# Shaping a minibinder for the ribonuclease P protein

This site on the ribonuclease P protein component poses a mixed chemical problem. Its β-strands carry nonpolar side chains and polar backbone groups, while arginines line the nearby helices and loops. A binder has to displace water from this surface while compensating for the hydrogen bonds that water supplied.

Target sequence: MTDRHQPSSPSRTRKRSAGLASLTGEREFRQVRKGKTVRTPYFTVRAVHYRPKHREPYRPMTIVGIVVSKKTLKSAVDRNRVRRRVREALRLLELPPCRAMVLPNPAVLSVDFAELQAQLKRAFDKAAP

Starting minibinder, 63 residues: EEEIVVGLRSPNATNYFVVILEDDGYRVVPRPESTGAMSEEDRRELRRFVEELHREYLRARRQ

Computed backbone of the complex, before any changes:
């Protein structure tokens, strides 16, 4: 069962199907599925701790996506405010090497900044120990 | 379609991107606030992260 990607097609891939089905990112899926989720009144964090691979230099890398959908906040101005507030709160924190998503709720617009920052710190400590 | 702001913090740089997720793929658009170049390893890890975001996006759209 082979994976024939290269110019070939992106997913369902050409034919030979037999087992390679979809360039399958099974290991990537497993990592994300095993990530921890922490919910608060202001946001949800889902994160997986980053670990350097054997023989690679230690390069701590933190990747955070801030996901604010139009369903959550209709106003583009409000979405930008939320993104900026969360980014500024995170910029000042020492974060573990991790891959994370932060899904803010509208309450981020009105929560005290110090409280937001404290809640984010606690959430990342729990989600990416 | 959905837009996500992604920040990547590595030892020598912080890079920001807007990721646009659509039903048939995604795009990654660098932001000018980025402070340095990304290594090939950083780009590989970013790609893995974005592909997972896209898979979650597709899963949510099916509901």
């Amino acid at each position: 069962m082979t994976d024939r990607h290269q110019p070939s097609s992106p997913s369902r891939t050409r034919k030979r199907s037999a087992g390679l089905a979809s360039l399958t990112g099974e290991r990537e899926f497993r990592q994300v599925r095993k990530g921890k989720t922490v919910r608060t009144p202001y946001f949800t964090v889902r994160a997986v701790h980053y670990r350097p691979k054997h023989r690679e230099p230690y390069r701590p890398m933190t990747i955070v996506g801030i996901v604010v959908s139009k369903k959550t906040l209709k106003s583009a101005v409000d979405r930008n405010r939320v993104r900026r507030r969360v980014r500024e709160a995170l910029r000042l924190l020492e974060l573990p090497p991790c891959r994370a998503m932060v899904l803010p709720n509208p309450a981020v617009l009105s929560v005290d900044f110090a409280e937001l920052q404290a809640q984010l710190k606690r959430a990342f400590d729990k989600a990416a120990p | 379609e959905e837009e996500i702001v992604v920040g990547l913090r590595s030892p020598n740089a912080t890079n920001y991107f807007v990721v646009i997720l659509e039903d048939d793929g995604y795009r990654v658009v660098p932001r000018p606030e980025s402070t340095g170049a990304m290594s090939e390893e950083d780009r590989r890890e970013l790609r893995r992260f974005v592909e997972e975001l896209h898979r979650e996006y597709l899963r949510a759209r099916r509901q």

All structures and binding outcomes described here were predicted by computation, and none was measured. Target residues are identified as such, and all others belong to the binder.

## 1. L8→H

L8→H ranked far lower than the starting design. In the binder's first strand, leucine had rested against target M61 and I63, whereas the histidine variant could not be placed reliably. A polar ring probably suited these nonpolar neighbours poorly.

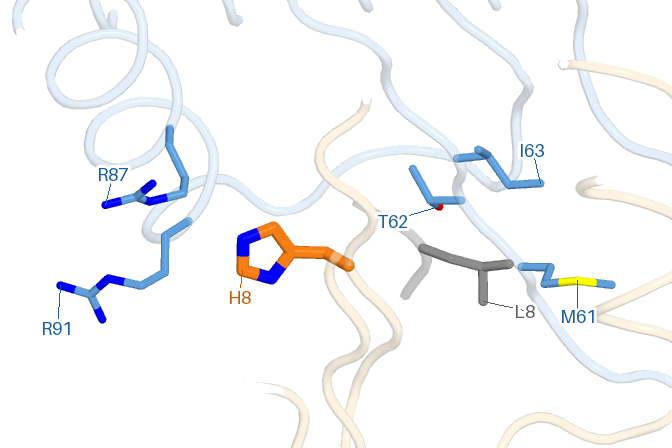
L8→H laid onto the earlier pose near target M61, T62 and I63, with the old side chain gray, the new one orange and target residues blue. The close-ups each come from a single predicted structure, whose polar contacts are dashed; the discussion ignores those that don't recur across predictions.

## 2. L8→Y + R9→I

The calculation disfavored L8→Y + R9→I relative to the start. Both new residues only grazed the target in a shifted pose, although E45 gained contact with target Y50. Position 8 lost its packing, and R9's hydrogen bonds to the backbone of target T62, L90 and L93 disappeared. Either loss could have contributed.

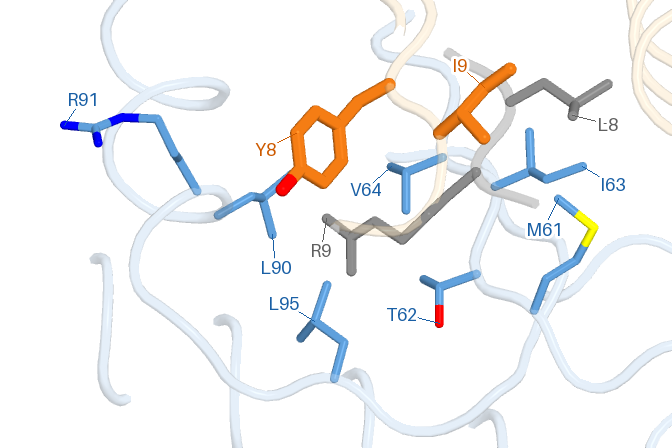
L8→Y + R9→I with target M61, T62, I63 and L90.

## 3. F49→E

F49→E was predicted to be severely damaging. From the binder's helix, phenylalanine had covered target I63, G65 and R99, and with glutamate no dependable pose emerged. The cost of burying a carboxylate plausibly outweighed any attraction to that arginine.

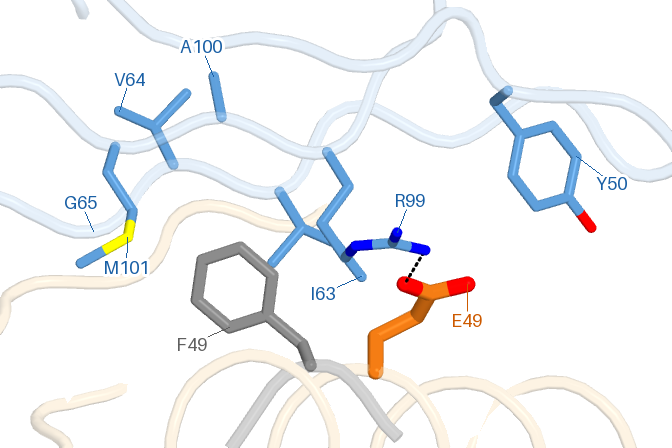
F49→E with target I63, G65, R99 and M101.

## 4. S10→R

With S10→R, the modelled interface improved greatly. Arginine, like serine, only brushed target P60 and M61, while farther along the strand E3 gained packing and a backbone hydrogen bond with target R83. The local contacts did not explain so large a gain. This became the best design so far and the basis for subsequent comparisons.

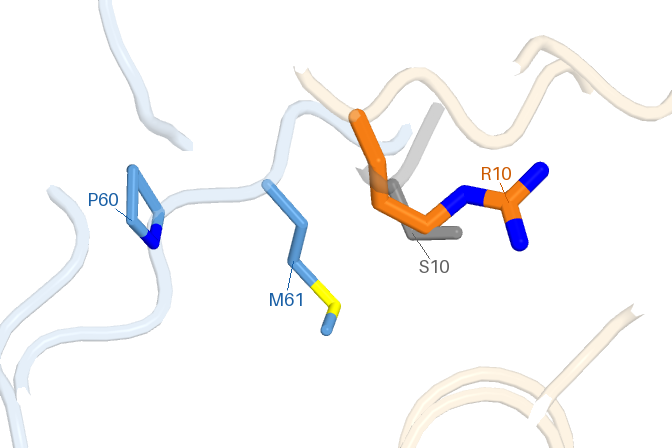
S10→R beside target P60 and M61.

## 5. L8→E + F49→Y

L8→E + F49→Y ranked far below the best design so far. L8 had packed against target M61 and I63, and F49 against target I63, G65, R99 and A100, but the variant had no reliable placement. Both changes brought polar groups to largely nonpolar contacts, and their effects could not be separated.

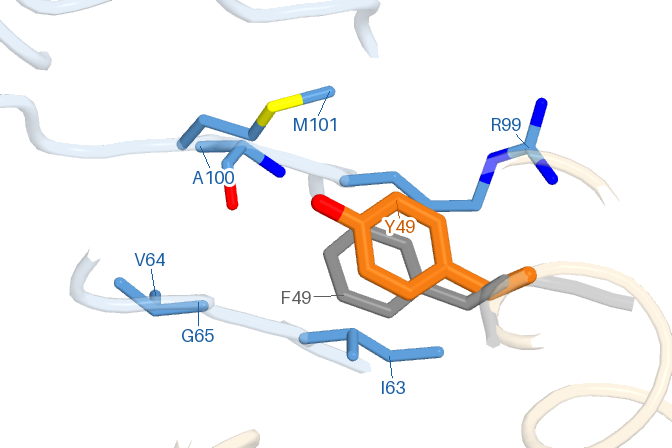
F49→Y laid onto the earlier pose near target I63, G65, R99 and A100.

## 6. L8→W + E56→M

L8→W + E56→M was predicted to be tolerated, leaving the ranking about level. Tryptophan kept the packing against target M61 and I63, while methionine exchanged a salt bridge with target R46 for contact with target M101. The pose shifted, bringing V6 against target I63. Position 8 apparently had room for a larger hydrophobic group, though the changes might have offset each other. Neither was kept.

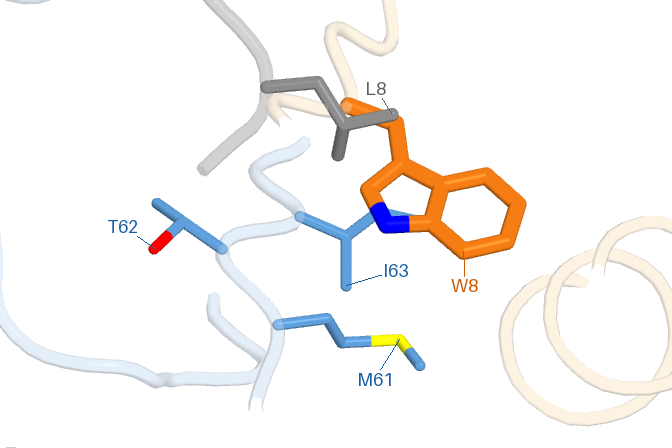
L8→W with target M61, T62 and I63.

## 7. V5→P

The modelled interface deteriorated sharply with V5→P. Valine had formed a backbone hydrogen bond with target I66 and packed against target I66 and R83. Proline made no lasting contact, and the binder adopted a different pose. Proline lacks an amide hydrogen and restricts the backbone, so it probably disrupted the pairing between binder and target strands.

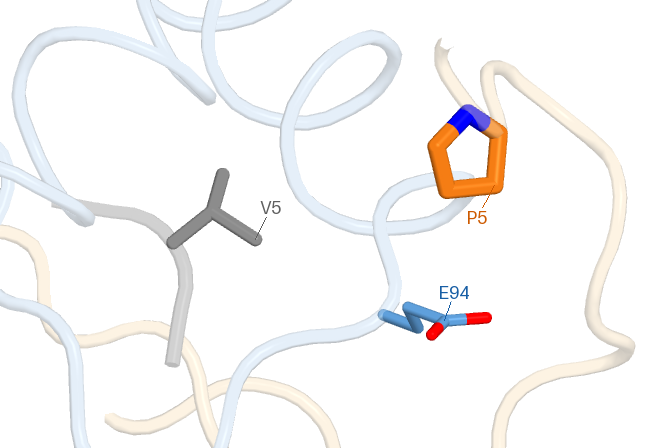
V5→P near target E94, with the old binder laid onto the new pose.

## 8. R9→E

R9→E was computed to be highly unfavorable. Backbone pairing with target T62 survived a shift in pose, but the hydrogen bonds to target L90 and L93 and the packing against target L95 were lost. Arginine's long side chain can donate hydrogen bonds to backbone carbonyls, which a carboxylate cannot, and this likely mattered.

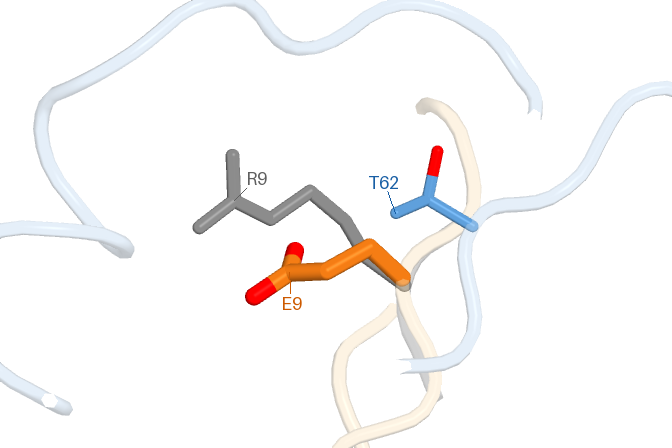
R9→E near target T62, with the old binder laid onto the new pose.

## 9. F49→W + E52→G

The calculation strongly disfavored F49→W + E52→G. Tryptophan still met target I63 and R99 but traded target G65 and A100 for target E28, F29 and V32. The pose shifted, and L53 lost contact with target M101. Position 52 went from no stable contact to glancing ones. The larger ring may have displaced the helix, or glycine may have loosened it.

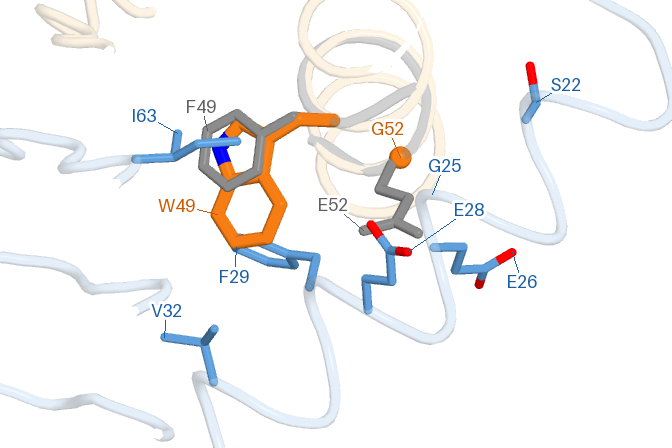
F49→W + E52→G near target E28, F29, V32 and I63, with the old binder laid onto the new pose.

## 10. R10→L

R10→L ranked much lower than the best design so far. In a shifted pose, leucine settled against target M61, which arginine had only brushed. Added nonpolar contact was therefore no guarantee of improvement, and the contacts left arginine's advantage unexplained.

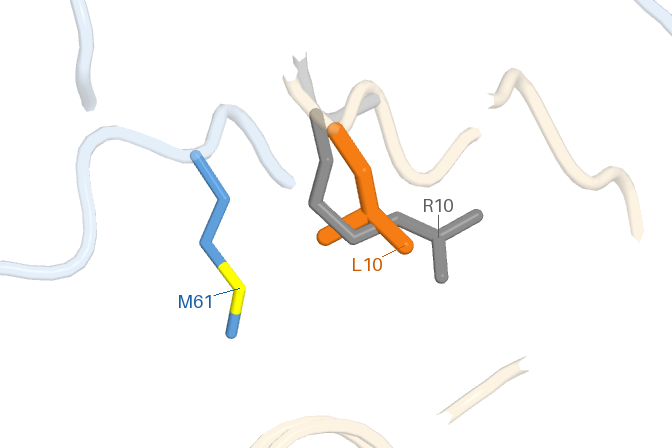
R10→L near target M61, with the old binder laid onto the new pose.

## 11. R9→L + R10→E

R9→L + R10→E was predicted to be very damaging. Leucine preserved the backbone pairing with target T62 but lost the hydrogen bonds to target L90 and L93, while E10 only skimmed target M61. The pose shifted, and new salt bridges elsewhere did not compensate. The result fitted a role for the R9 side chain, although the charge reversal at position 10 could also have contributed.

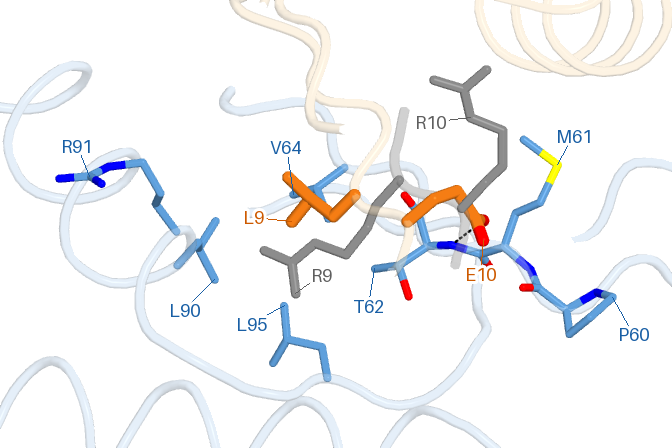
R9→L + R10→E with target M61, T62, L90 and L95.

## 12. F49→I

F49→I made the modelled interface deteriorate greatly. Phenylalanine's packing across target I63, G65, R99 and A100 gave way to an uncertain pose. Hydrophobicity alone seemed insufficient, perhaps because a short, branched side chain could not span the surface covered by a flat ring.

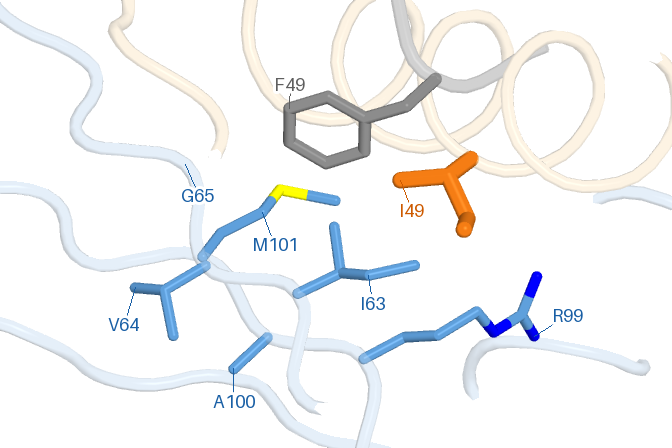
F49→I with target I63, G65, R99 and A100.

## 13. E1→W + R10→Y

E1→W + R10→Y was computed to be strongly unfavorable. Position 1 lost its faint contact with target K70, and tyrosine lay against target M61. As the pose shifted, E3 and V5 lost interactions with target R83, and R9 lost its hydrogen bond to target L90. Disturbance along the strand may have outweighed the new packing, though neither change was tested alone.

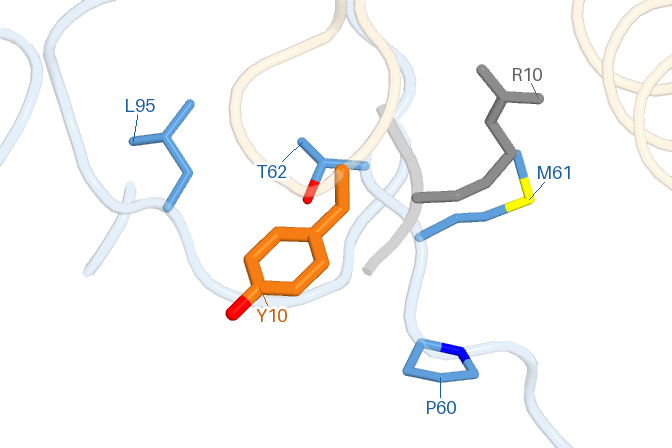
R10→Y with target P60, M61, T62 and L95.

## 14. V6→Y

V6→Y ranked far lower. Valine had made only light contact with target I63, V64 and G65, yet with tyrosine the complex could not be modelled confidently. A residue with little contact can still have little room, and the ring may have crowded the paired strands.

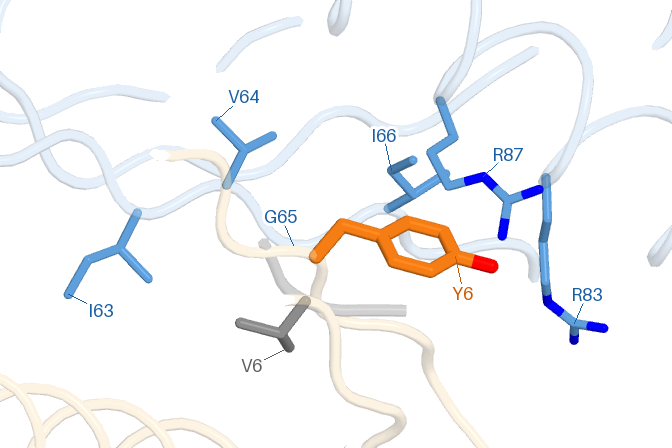
V6→Y laid onto the earlier pose near target I63, V64 and G65.

## 15. I4→R + E52→D

I4→R + E52→D was heavily disfavored by the calculation. Isoleucine had sat against target G65 and V67, E52 had lacked a consistent partner, and the variant gave no trustworthy pose. Placing a charge on that nonpolar patch was the likelier cause, although aspartate also tends to destabilize helices.

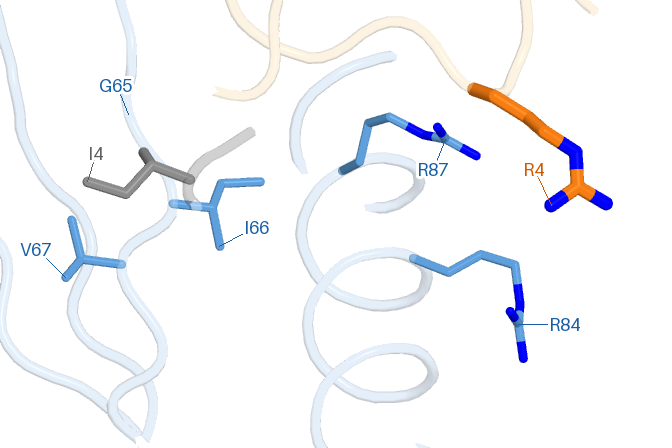
I4→R laid onto the earlier pose near target G65, V67, R84 and R87.

## 16. R10→H + Y16→H

With R10→H + Y16→H, the design ranked much lower. H10 leaned on target M61 in a shifted pose, while position 16, in the second strand, lost its packing against target R87. Tyrosine's ring can interact well with arginine, so that loss may have added to any cost of replacing R10.

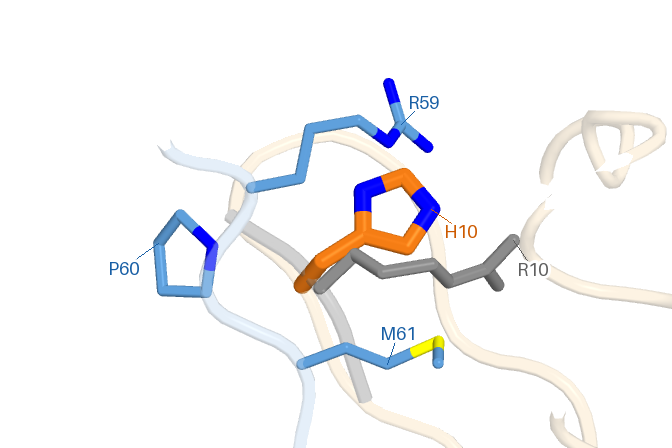
R10→H near target R59, P60 and M61, with the old binder laid onto the new pose.

## 17. G7→F + D24→E

G7→F + D24→E was predicted to be advantageous. Phenylalanine retained glycine's backbone hydrogen bond with target V64 and added packing against target V64, L90 and L95. Elsewhere, R10 gained packing with target M61, and F49 with target V48. Loop position 24 had no persistent contact before or after, so the ring probably supplied the benefit, though it was not tested alone. Both changes were kept.

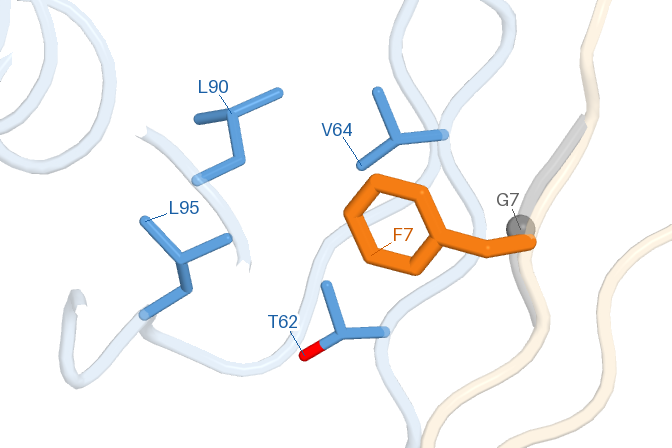
G7→F with target T62, V64, L90 and L95.

## What the predictions favor

The best design overall carried G7→F + S10→R + D24→E. It ranked far higher than the start and had a confidently predicted interface.

Final sequence: EEEIVVFLRRPNATNYFVVILEDEGYRVVPRPESTGAMSEEDRRELRRFVEELHREYLRARRQ

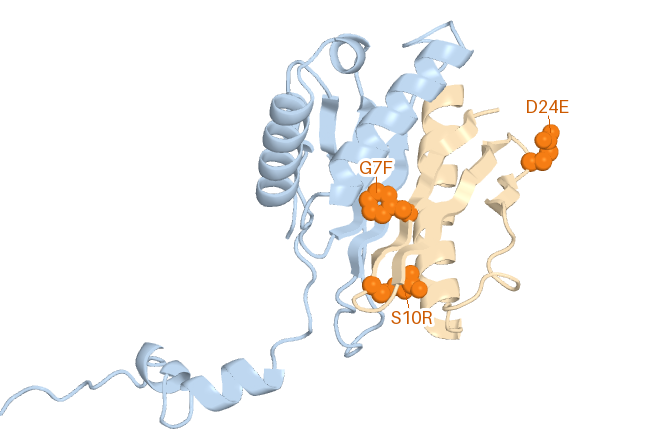
The final complex, with the target pale blue, the binder pale orange and the side chains that differ from the start shown as orange spheres.

The predictions favor a binder strand whose backbone pairs with target I66, V64 and T62 through positions 5, 7 and 9. Hydrophobic side chains accompany this pairing: isoleucine at 4, valine at 5, probably phenylalanine at 7, and leucine or possibly tryptophan at 8. Arginine is preferred at 9, where it reaches the backbone of target L90 and L93, and at 10, for less clear reasons.

On the helix, the calculations favor phenylalanine at 49 over the patch around target I63 and G65. In the model, Y16 and L53 add packing against target R87 and M101, while binder E41, E45 and E56 form salt bridges with target R59, R99 and R46, respectively. The individual worth of these supporting contacts was not isolated.

The predictions argue against proline at 5, a bulky ring at 6, charged or small polar groups at the nonpolar contacts, a different shape at 49, and replacing the arginine at either 9 or 10.